Reading substitutions in a nanobody against an XRE-family regulator

The starting design is a 113-residue nanobody with no reliably predicted position on its target, a transcriptional regulator with an XRE-family helix-turn-helix domain from Sphingomonas endophytica. Nothing here is measured: all structures and effects are computed predictions.

Target sequence: MKEQAEFADWADFPARLRLARRQLGLNQTDFAAIGSVSLNSQGKYEAGLTEPSASYFASLAAAGVDVHWLLTGQRSAGALDEDLSIVVDAIAPLSGDQRAAILAVIHAFAS

Starting nanobody: DVQLQASGGGSVQAGGSLRLSCVASQNVLRYGENGWYRQVPGSQRERVALIYLDETDYAGSVEGRFTISRDNAKNSIYLQMNNLKPEDSAVYYCRANGRIQYWGQGTQVTVSS

Co-folded model of the target and the binder:
Amino acid sequence: MKEQAEFADWADFPARLRLARRQLGLNQTDFAAIGSVSLNSQGKYEAGLTEPSASYFASLAAAGVDVHWLLTGQRSAGALDEDLSIVVDAIAPLSGDQRAAILAVIHAFAS
Amino acid sequence: DVQLQASGGGSVQAGGSLRLSCVASQNVLRYGENGWYRQVPGSQRERVALIYLDETDYAGSVEGRFTISRDNAKNSIYLQMNNLKPEDSAVYYCRANGRIQYWGQGTQVTVSS
């Protein structure tokens, strides 16, 4: 017996959306604002009652949400371990000059 | 190759508790969308609980009764199941879902009234 019909990864989209919101520490109102939708629409997305438009996902991506993961359950660009993920999260808000300084230190250790 | 080993199932009376464990042979339960699913014969596998980067989400039917957790040092996730009901009877599967998806073999949970 094939098991293809017994699991649909899209069925977990509402749960992934709730997880993404909680990871950012946001309530539904503030997260809806990121997606440029009403609170009512956000609530329906998280309940699995309606599906968001492509522009909603584009807005989430611009805000740094991993839309590839939301849609597929797979993290984009491959998985990082927890220590590397924490490093990436610490560096992400820094300026280009601050990032360049960090890279110089890394290169000094790697040389 | 990577293997997930699920255990902790068994028979229990309604109102009882069980703790399921899922142990990975490699570090595949730390990142990604990991969790527990269950299946009754003739039905689709359904999500029970997910853990992603220390945030959790539960199916409505189990919220408040089940708790998912992760122990990175043991390459394990767990499902604490309290106040069990006959409708919780199913085969429970763990899933590691990062860049590559892995499923455990399942562990049977049977709750008698």
């Amino acid at each position: 017996m094939k098991e293809q019909a017994e699991f649909a990864d899209w069925a977990d989209f509402p749960a992934r959306l709730r997880l993404a919101r909680r990871q950012l520490g946001l309530n539904q109102t503030d997260f809806a604002a990121i997606g440029s939708v009403s609170l009512n629409s956000q609530g329906k997305y998280e309940a699995g009652l309606t599906e968001p438009s492509a522009s909603y996902f584009a807005s989430l991506a611009a805000a740094g949400v991993d839309v590839h993961w939301l849609l597929t359950g797979q993290r984009s660009a491959g998985a990082l371990d927890e220590d590397l993920s924490i490093v990436v999260d610490a560096i992400a808000p820094l300026s280009g000059d601050q990032r360049a300084a960090i890279l110089a230190v890394i290169h000094a250790f790697a040389s | 190759d990577v293997q997930l080993q699920a255990s902790g199932g068994g028979s229990v009376q309604a109102g009882g508790s069980l703790r399921l464990s899922c142990v990975a042979s490699q570090n595949v339960l730390r990142y990604g969308e990991n969790g527990w699913y269950r299946q009754v014969p003739g039905s689709q596998r359904e999500r029970v609980a997910l853990i992603y980067l220390d945030e959790t989400d539960y199916a409505g039917s189990v919220e408040g009764r089940f708790t998912i957790s992760r122990d990175n040092a043991k390459n394990s996730i767990y499902l604490q199941m309290n106040n069990l009901k006959p409708e919780d009877s199913a085969v429970y599967y763990c899933r590691a879902n990062g860049r590559i998806q892995y499923w455990g073999q399942g562990t049977q949970v049977t709750v008698s009234s």

Residues are numbered sequentially along each chain, not by an antibody scheme. Every substitution is in the binder, and each mutant is compared with the parent, the best design so far.

Problem. L50S and D54G change two CDR2 residues with no dependable contacts. Is the mutant predicted to hold the target as well as the parent?

Solution. No, less well. It too lacks a settled position, so contacts cannot explain the drop.

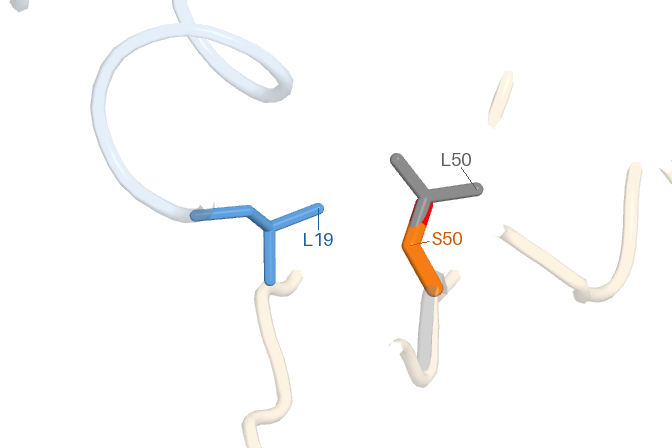
L50S near target Leu19, with the old binder laid onto the new pose; close-ups show old side chains gray, new ones orange and target residues blue. The close-ups each come from a single predicted structure, whose polar contacts are dashed; some don't hold up in repeat predictions, and the text doesn't count them.

Problem. L53K replaces a CDR2 leucine, also without dependable contacts. Is it a predicted improvement?

Solution. Yes, a large one, and this mutant becomes the parent. The binder now has a defined pose, with Lys53 against target Gln23. A flexible chain with a charged tip probably suits this polar spot better than leucine.

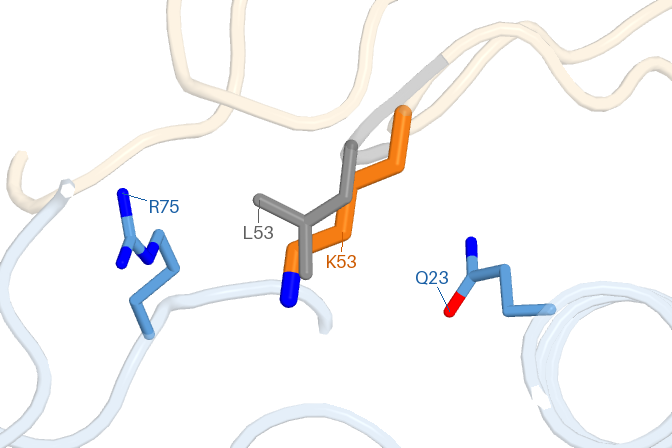
L53K with target Gln23 and Arg75.

Problem. D57R changes a CDR2 aspartate that rests on target Ala15 and Leu19 and forms salt bridges with Arg18 and Arg22. I100V shortens a CDR3 residue grazing target Gln74. Does the pair weaken or strengthen predicted association?

Solution. It weakens it greatly, and the pose becomes uncertain. Repulsion between Arg57 and the two target arginines is the likely cause, though I100V may contribute.

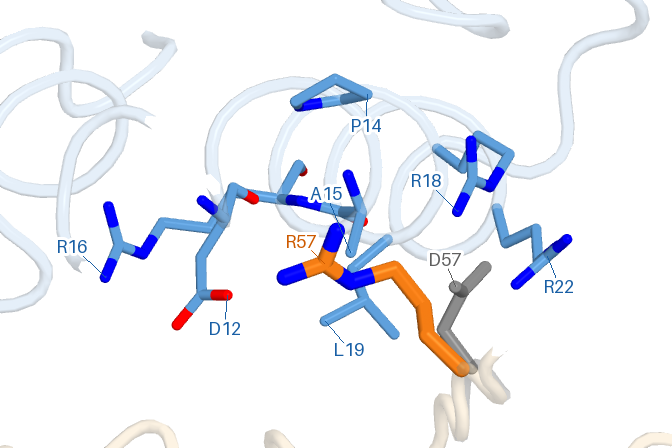
D57R near target Arg18 and Arg22, with the mutant laid onto the parent's pose.

Problem. G32Y replaces a CDR1 glycine with no lasting contact, and G98A a CDR3 glycine brushing target Gln74 and Arg75. Predicted gain, loss or wash?

Solution. Gain, and both are kept. Tyr32 lies against target Arg75, Ala98 makes a backbone hydrogen bond to Gln74, and binder Gln101 gains a hydrogen bond to Asp9. Aromatic rings pair well with arginine, and removing glycines may steady the loops, but the two effects cannot be separated.

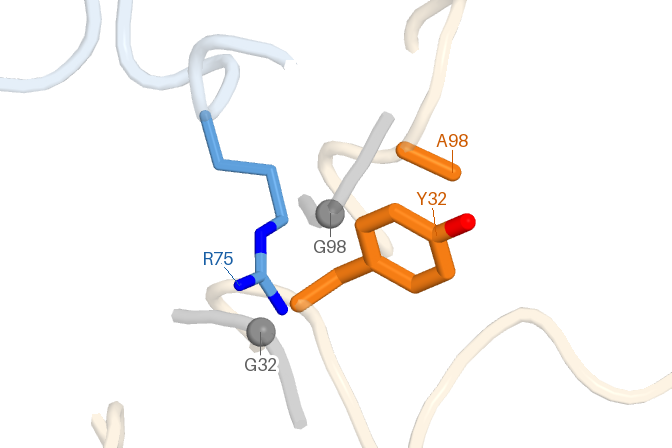
G98A and G32Y with target Arg75.

Problem. E33L replaces a CDR1 glutamate that salt-bridges target Arg16 and hydrogen-bonds to Trp69, while sitting near the like-charged Asp12. Is the effect on predicted affinity positive, negative or null?

Solution. Strongly negative. Leu33 touches Arg16 and Trp69 but can form neither polar bond. Binder Tyr31 and Ala98 also lose backbone bonds to the target, although Tyr102 gains a hydrogen bond to Glu82. The glutamate's bonds apparently outweigh any repulsion from Asp12.

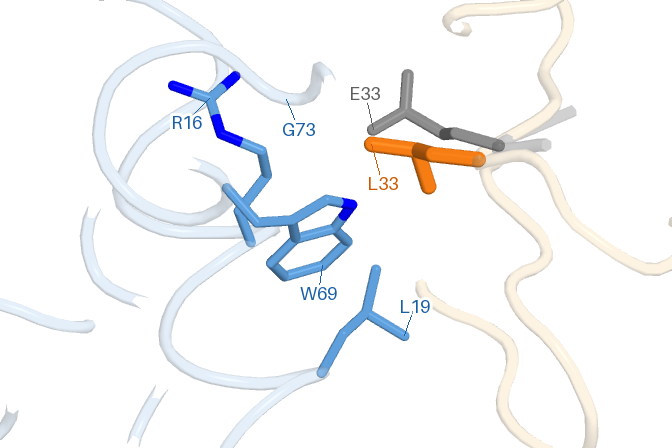
E33L with target Arg16 and Trp69.

Problem. N97E changes a CDR3 asparagine that hydrogen-bonds to the backbone of target Thr72 and Gly73. Is the mutant expected to hold on as well?

Solution. No, less well. Glu97 still touches Gly73 but loses those bonds, and binder Tyr32 leaves Arg75. The carboxylate cannot donate hydrogen bonds and lies near target Asp9, both plausible costs.

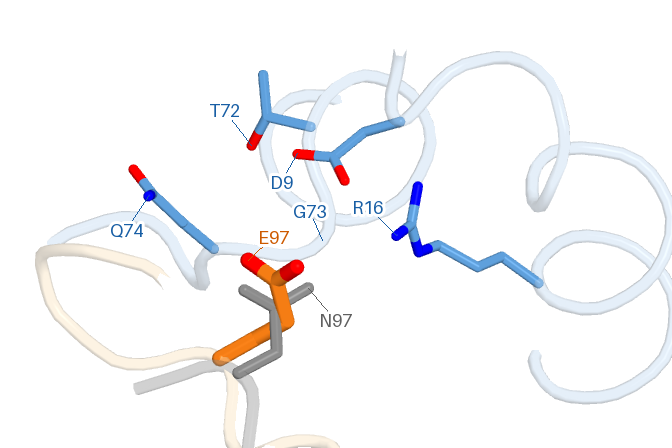
N97E with target Asp9, Thr72 and Gly73.

Problem. D57K puts lysine in place of the aspartate paired with target Arg18 and Arg22. Is it a predicted improvement?

Solution. No, a large step backward, leaving no reliable pose. This substitution acts alone, which supports the inference that the arginine pair disfavors positive charge.

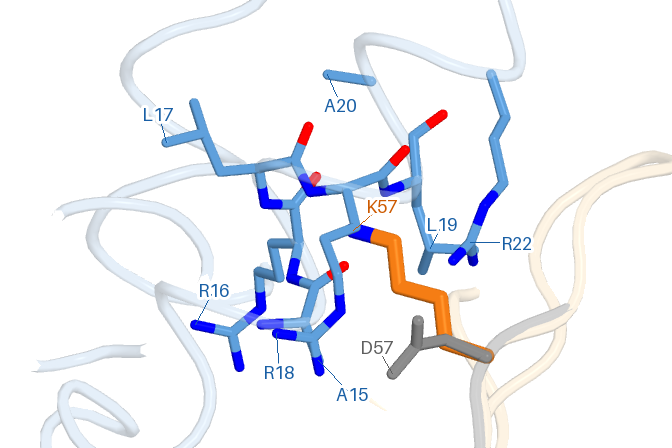
D57K near target Arg18 and Arg22, with the mutant laid onto the parent's pose.

Problem. L29F changes a CDR1 residue with no regular contact, and I100P the isoleucine grazing target Gln74. Is association predicted to weaken or strengthen?

Solution. It strengthens, making this the new parent. Phe29 stays off the target and Pro100 only grazes Gln74. Binder Arg99 trades a backbone bond with Gln74 for a hydrogen bond to the Arg75 backbone, and Gln101 releases Asp9. Proline may stiffen CDR3, but the contacts offer no clear explanation.

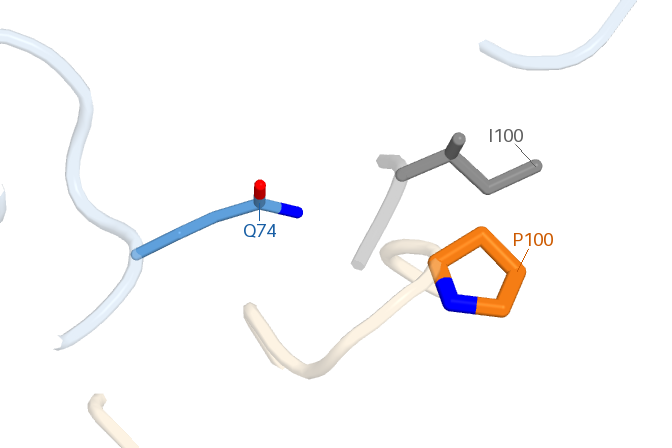
I100P with target Gln74.

Problem. Y31R replaces a CDR1 tyrosine that rests on target Asp81 and bonds through its backbone to Arg75. E33P removes the partner of target Arg16 and Trp69. Predicted gain, loss or wash?

Solution. A heavy loss. Arg31 keeps only the backbone bond, and Pro33 merely touches Trp69. Losing the Arg16 salt bridge, as in E33L, probably matters, though either substitution could hurt.

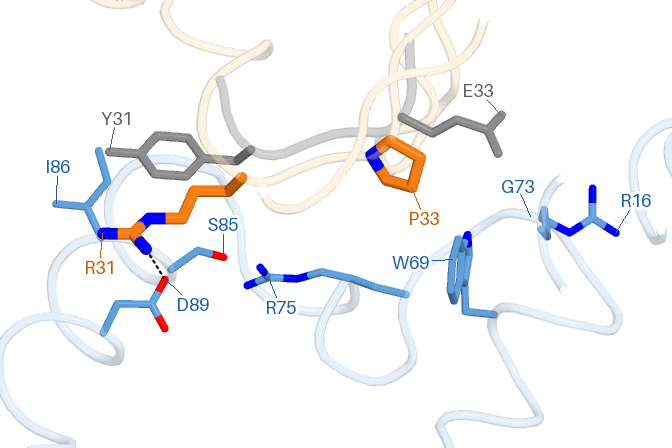
Y31R and E33P with target Arg16, Trp69 and Arg75.

Problem. Y31K changes the tyrosine on target Asp81, and K53R the lysine on Gln23. Is the modelled effect on affinity positive, negative or null?

Solution. Negative. Lys31 keeps its backbone bond and adds a salt bridge to Asp81, while Arg53 still rests on Gln23. An exposed salt bridge may not repay the lost ring, but K53R could also be responsible.

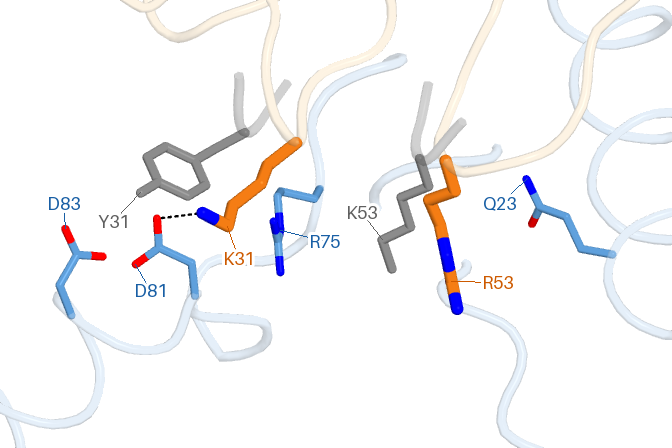
Y31K and K53R with target Gln23, Arg75 and Asp81.

Problem. D57G removes the side chain that meets target Ala15, Arg18, Leu19 and Arg22. Is the mutant predicted to hold on as well?

Solution. No, far less well. Gly57 only skims Leu19, binder Leu50 loses that residue, and binder Arg47 loses its bond to the Ala11 backbone. No positive charge is introduced, so the aspartate itself appears to anchor this region.

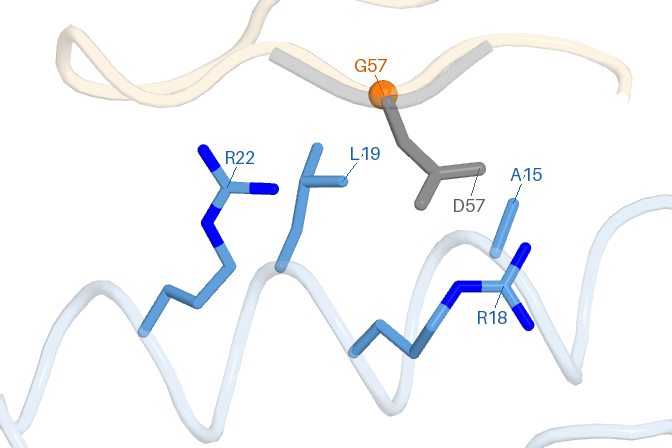
D57G with target Ala15, Arg18, Leu19 and Arg22.

Problem. N97Q and R99W change CDR3 residues that hydrogen-bond to the backbone of target Gly73 and Arg75, respectively. Is the mutant a predicted improvement?

Solution. No, roughly equal, so the parent stays. Gln97 bonds to target Asp9 and the Thr72 backbone, while Trp99 lies on Gln74. New contacts may simply offset lost ones. Unlike glutamate, a neutral amide can donate a hydrogen bond to Asp9.

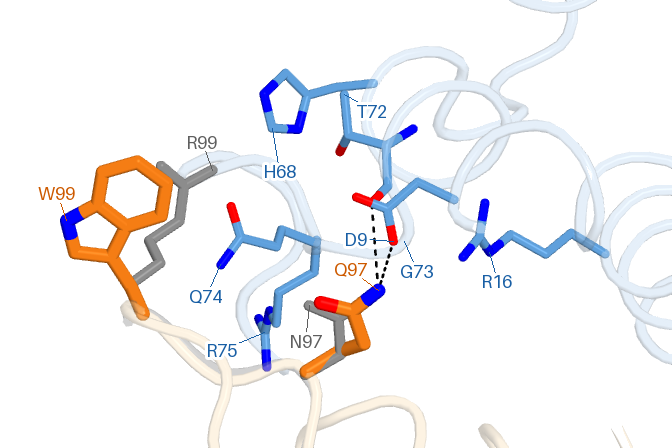
N97Q and R99W with target Asp9, Thr72, Gln74 and Arg75.

Problem. Y52W enlarges a CDR2 tyrosine that rests on target Trp69 and bonds through its backbone to Gln23. R99L replaces the arginine bonded to the target's Arg75 backbone. Does predicted association weaken or strengthen?

Solution. It weakens sharply, and the binder shifts. Trp52 keeps the backbone bond and touches Leu19, Gln23 and Trp69, while Leu99 makes no lasting contact. The bigger ring may displace the binder, but the two substitutions are not tested apart.

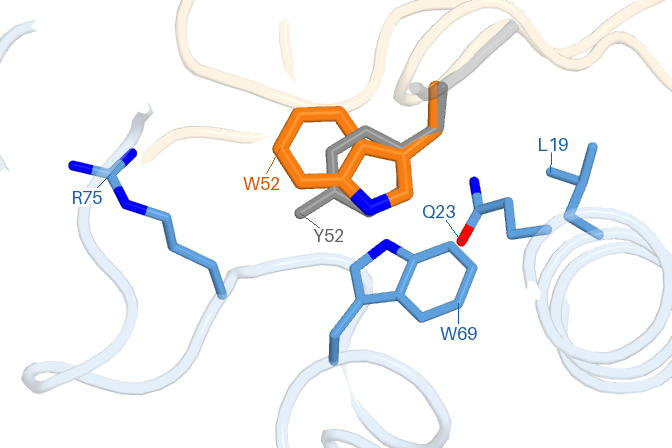
Y52W with target Leu19, Gln23 and Trp69.

Problem. E33V and Y52G change two residues that contact target Trp69, the first also pairing with Arg16. Predicted gain, loss or wash?

Solution. A large loss, with no dependable pose. Removing a salt bridge and an aromatic ring together probably leaves this patch too little to grip.

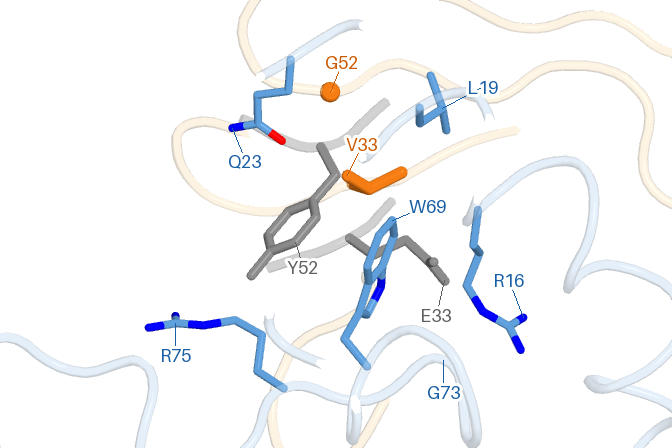
E33V and Y52G with target Arg16, Gln23 and Trp69.

Problem. R30K changes a CDR1 arginine brushing target Asp83, and D57E lengthens the acid paired with Arg18 and Arg22. Is the effect on computed affinity positive, negative or null?

Solution. Negative. Lys30 still brushes Asp83, Glu57 keeps both salt bridges, and binder Glu55 adds one to Arg22. These contacts do not explain the decline.

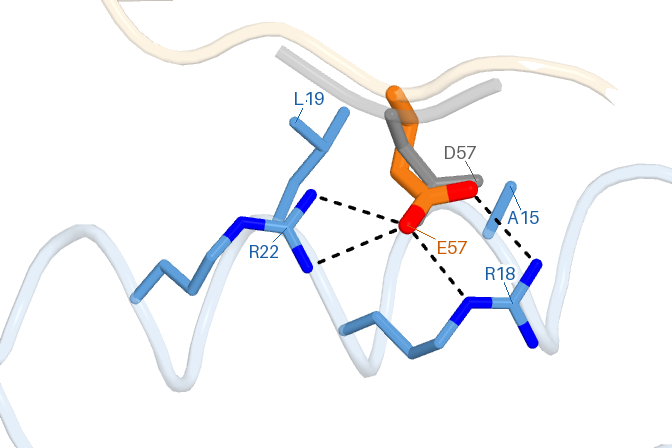
D57E with target Arg18 and Arg22.

Problem. Y31F removes the hydroxyl from the ring on target Asp81, and D57L replaces the acid facing Arg18 and Arg22. Is the mutant expected to hold on as well?

Solution. No, far less well. Phe31 moves to target Leu84. Leu57 keeps the packing but neither salt bridge, and binder Tyr37 and Arg95 each lose a contact with target Asp12. Packing probably cannot replace the charge, although Y31F may share the cost.

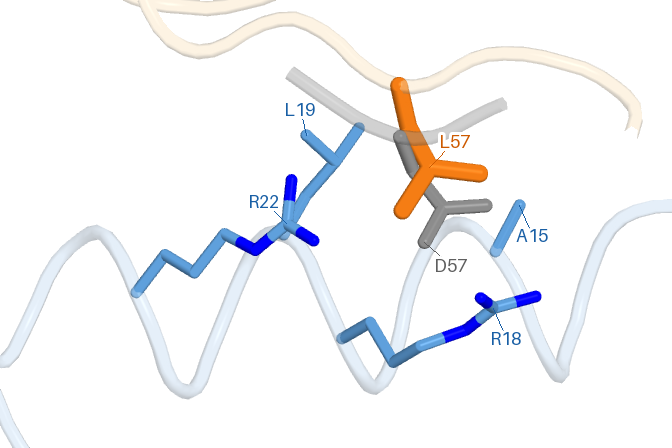
D57L with target Ala15, Arg18, Leu19 and Arg22.

Problem. V28I and N34T change CDR1 residues with no persistent target contact. Is the mutant a predicted improvement?

Solution. No, about equal, and the parent is retained. Neither new residue engages the target, which probably explains the tolerance.

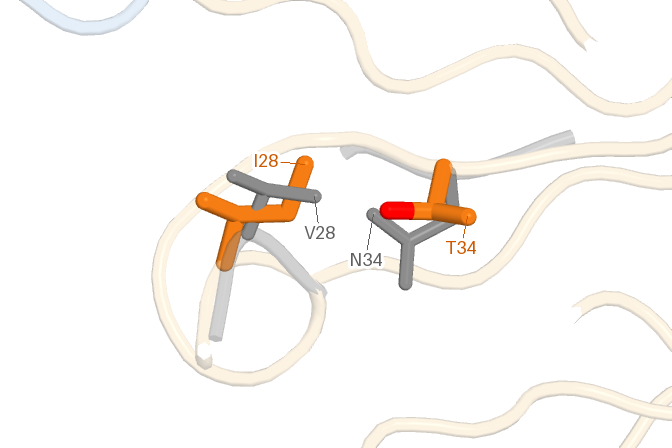
V28I and N34T, with no target residue close enough to draw.

Problem. L50F enlarges the leucine on target Leu19, and Y52F removes the hydroxyl from the ring on Trp69. Is association predicted to weaken or strengthen?

Solution. It weakens greatly, and the pose is no longer reliable. Phe50 may crowd Leu19, or the hydroxyl may matter; this pair cannot tell which.

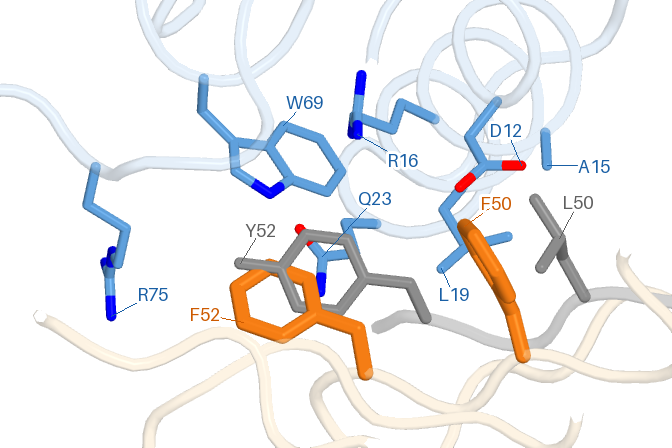
Y52F and L50F with target Leu19, Gln23 and Trp69.

Problem. Y31W enlarges the ring on target Asp81, and D57E extends the acid facing Arg18 and Arg22. Predicted gain, loss or wash?

Solution. Loss. Both positions keep their contacts, but binder Arg47 loses its bond to the target's Ala11 backbone. Both mutants carrying Glu57 fall behind, hinting that the shorter acid fits better, though neither isolates it.

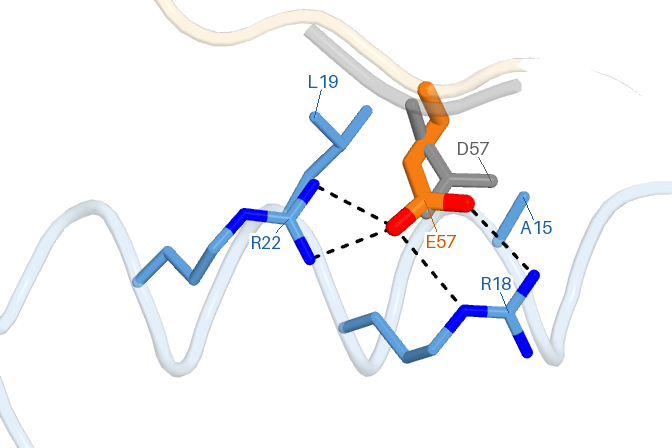
D57E with target Ala15, Arg18, Leu19 and Arg22.

The best design overall carries L29F, G32Y, L53K, G98A and I100P. It is predicted to be far better than the start, with moderate confidence in its interface.

Final nanobody: DVQLQASGGGSVQAGGSLRLSCVASQNVFRYYENGWYRQVPGSQRERVALIYKDETDYAGSVEGRFTISRDNAKNSIYLQMNNLKPEDSAVYYCRANARPQYWGQGTQVTVSS

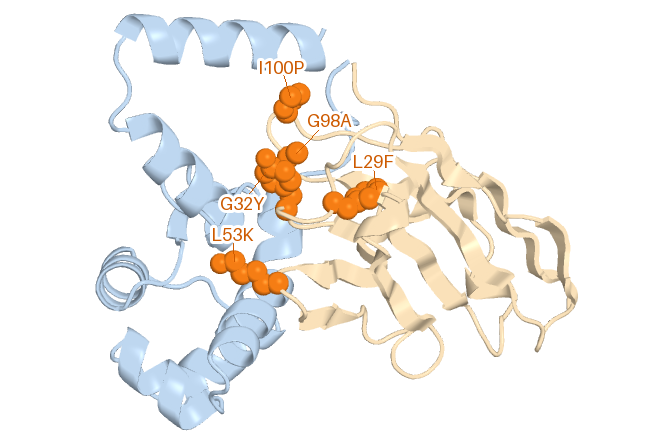
The whole final complex, with the target pale blue, the binder pale orange and side chains that differ from the start as orange spheres.

The predictions favor acids facing the target's helical arginines: binder Asp57 against Arg18 and Arg22, and Glu33 against Arg16 and Trp69. Around them, they favor Leu50 on target Leu19, Tyr52 on Trp69 and Lys53 on Gln23. Along the target loop from Gly73 to Asp81, they favor binder tyrosines at 31 and 32, a neutral amide at 97, and hydrogen bonds from Ala98 and Arg99, with Pro100 alongside. Binder Tyr37, Arg47 and Arg95 meet target Asp12, and Trp103 rests on Glu3 and Phe7, though none of these four is varied.

The predictions disfavor removing or reversing the charge at binder position 57, a nonpolar residue at 33, and an acid at 97 near target Asp9. Changes at 31, 50 and 52 also fare poorly, but only ever appear alongside other substitutions.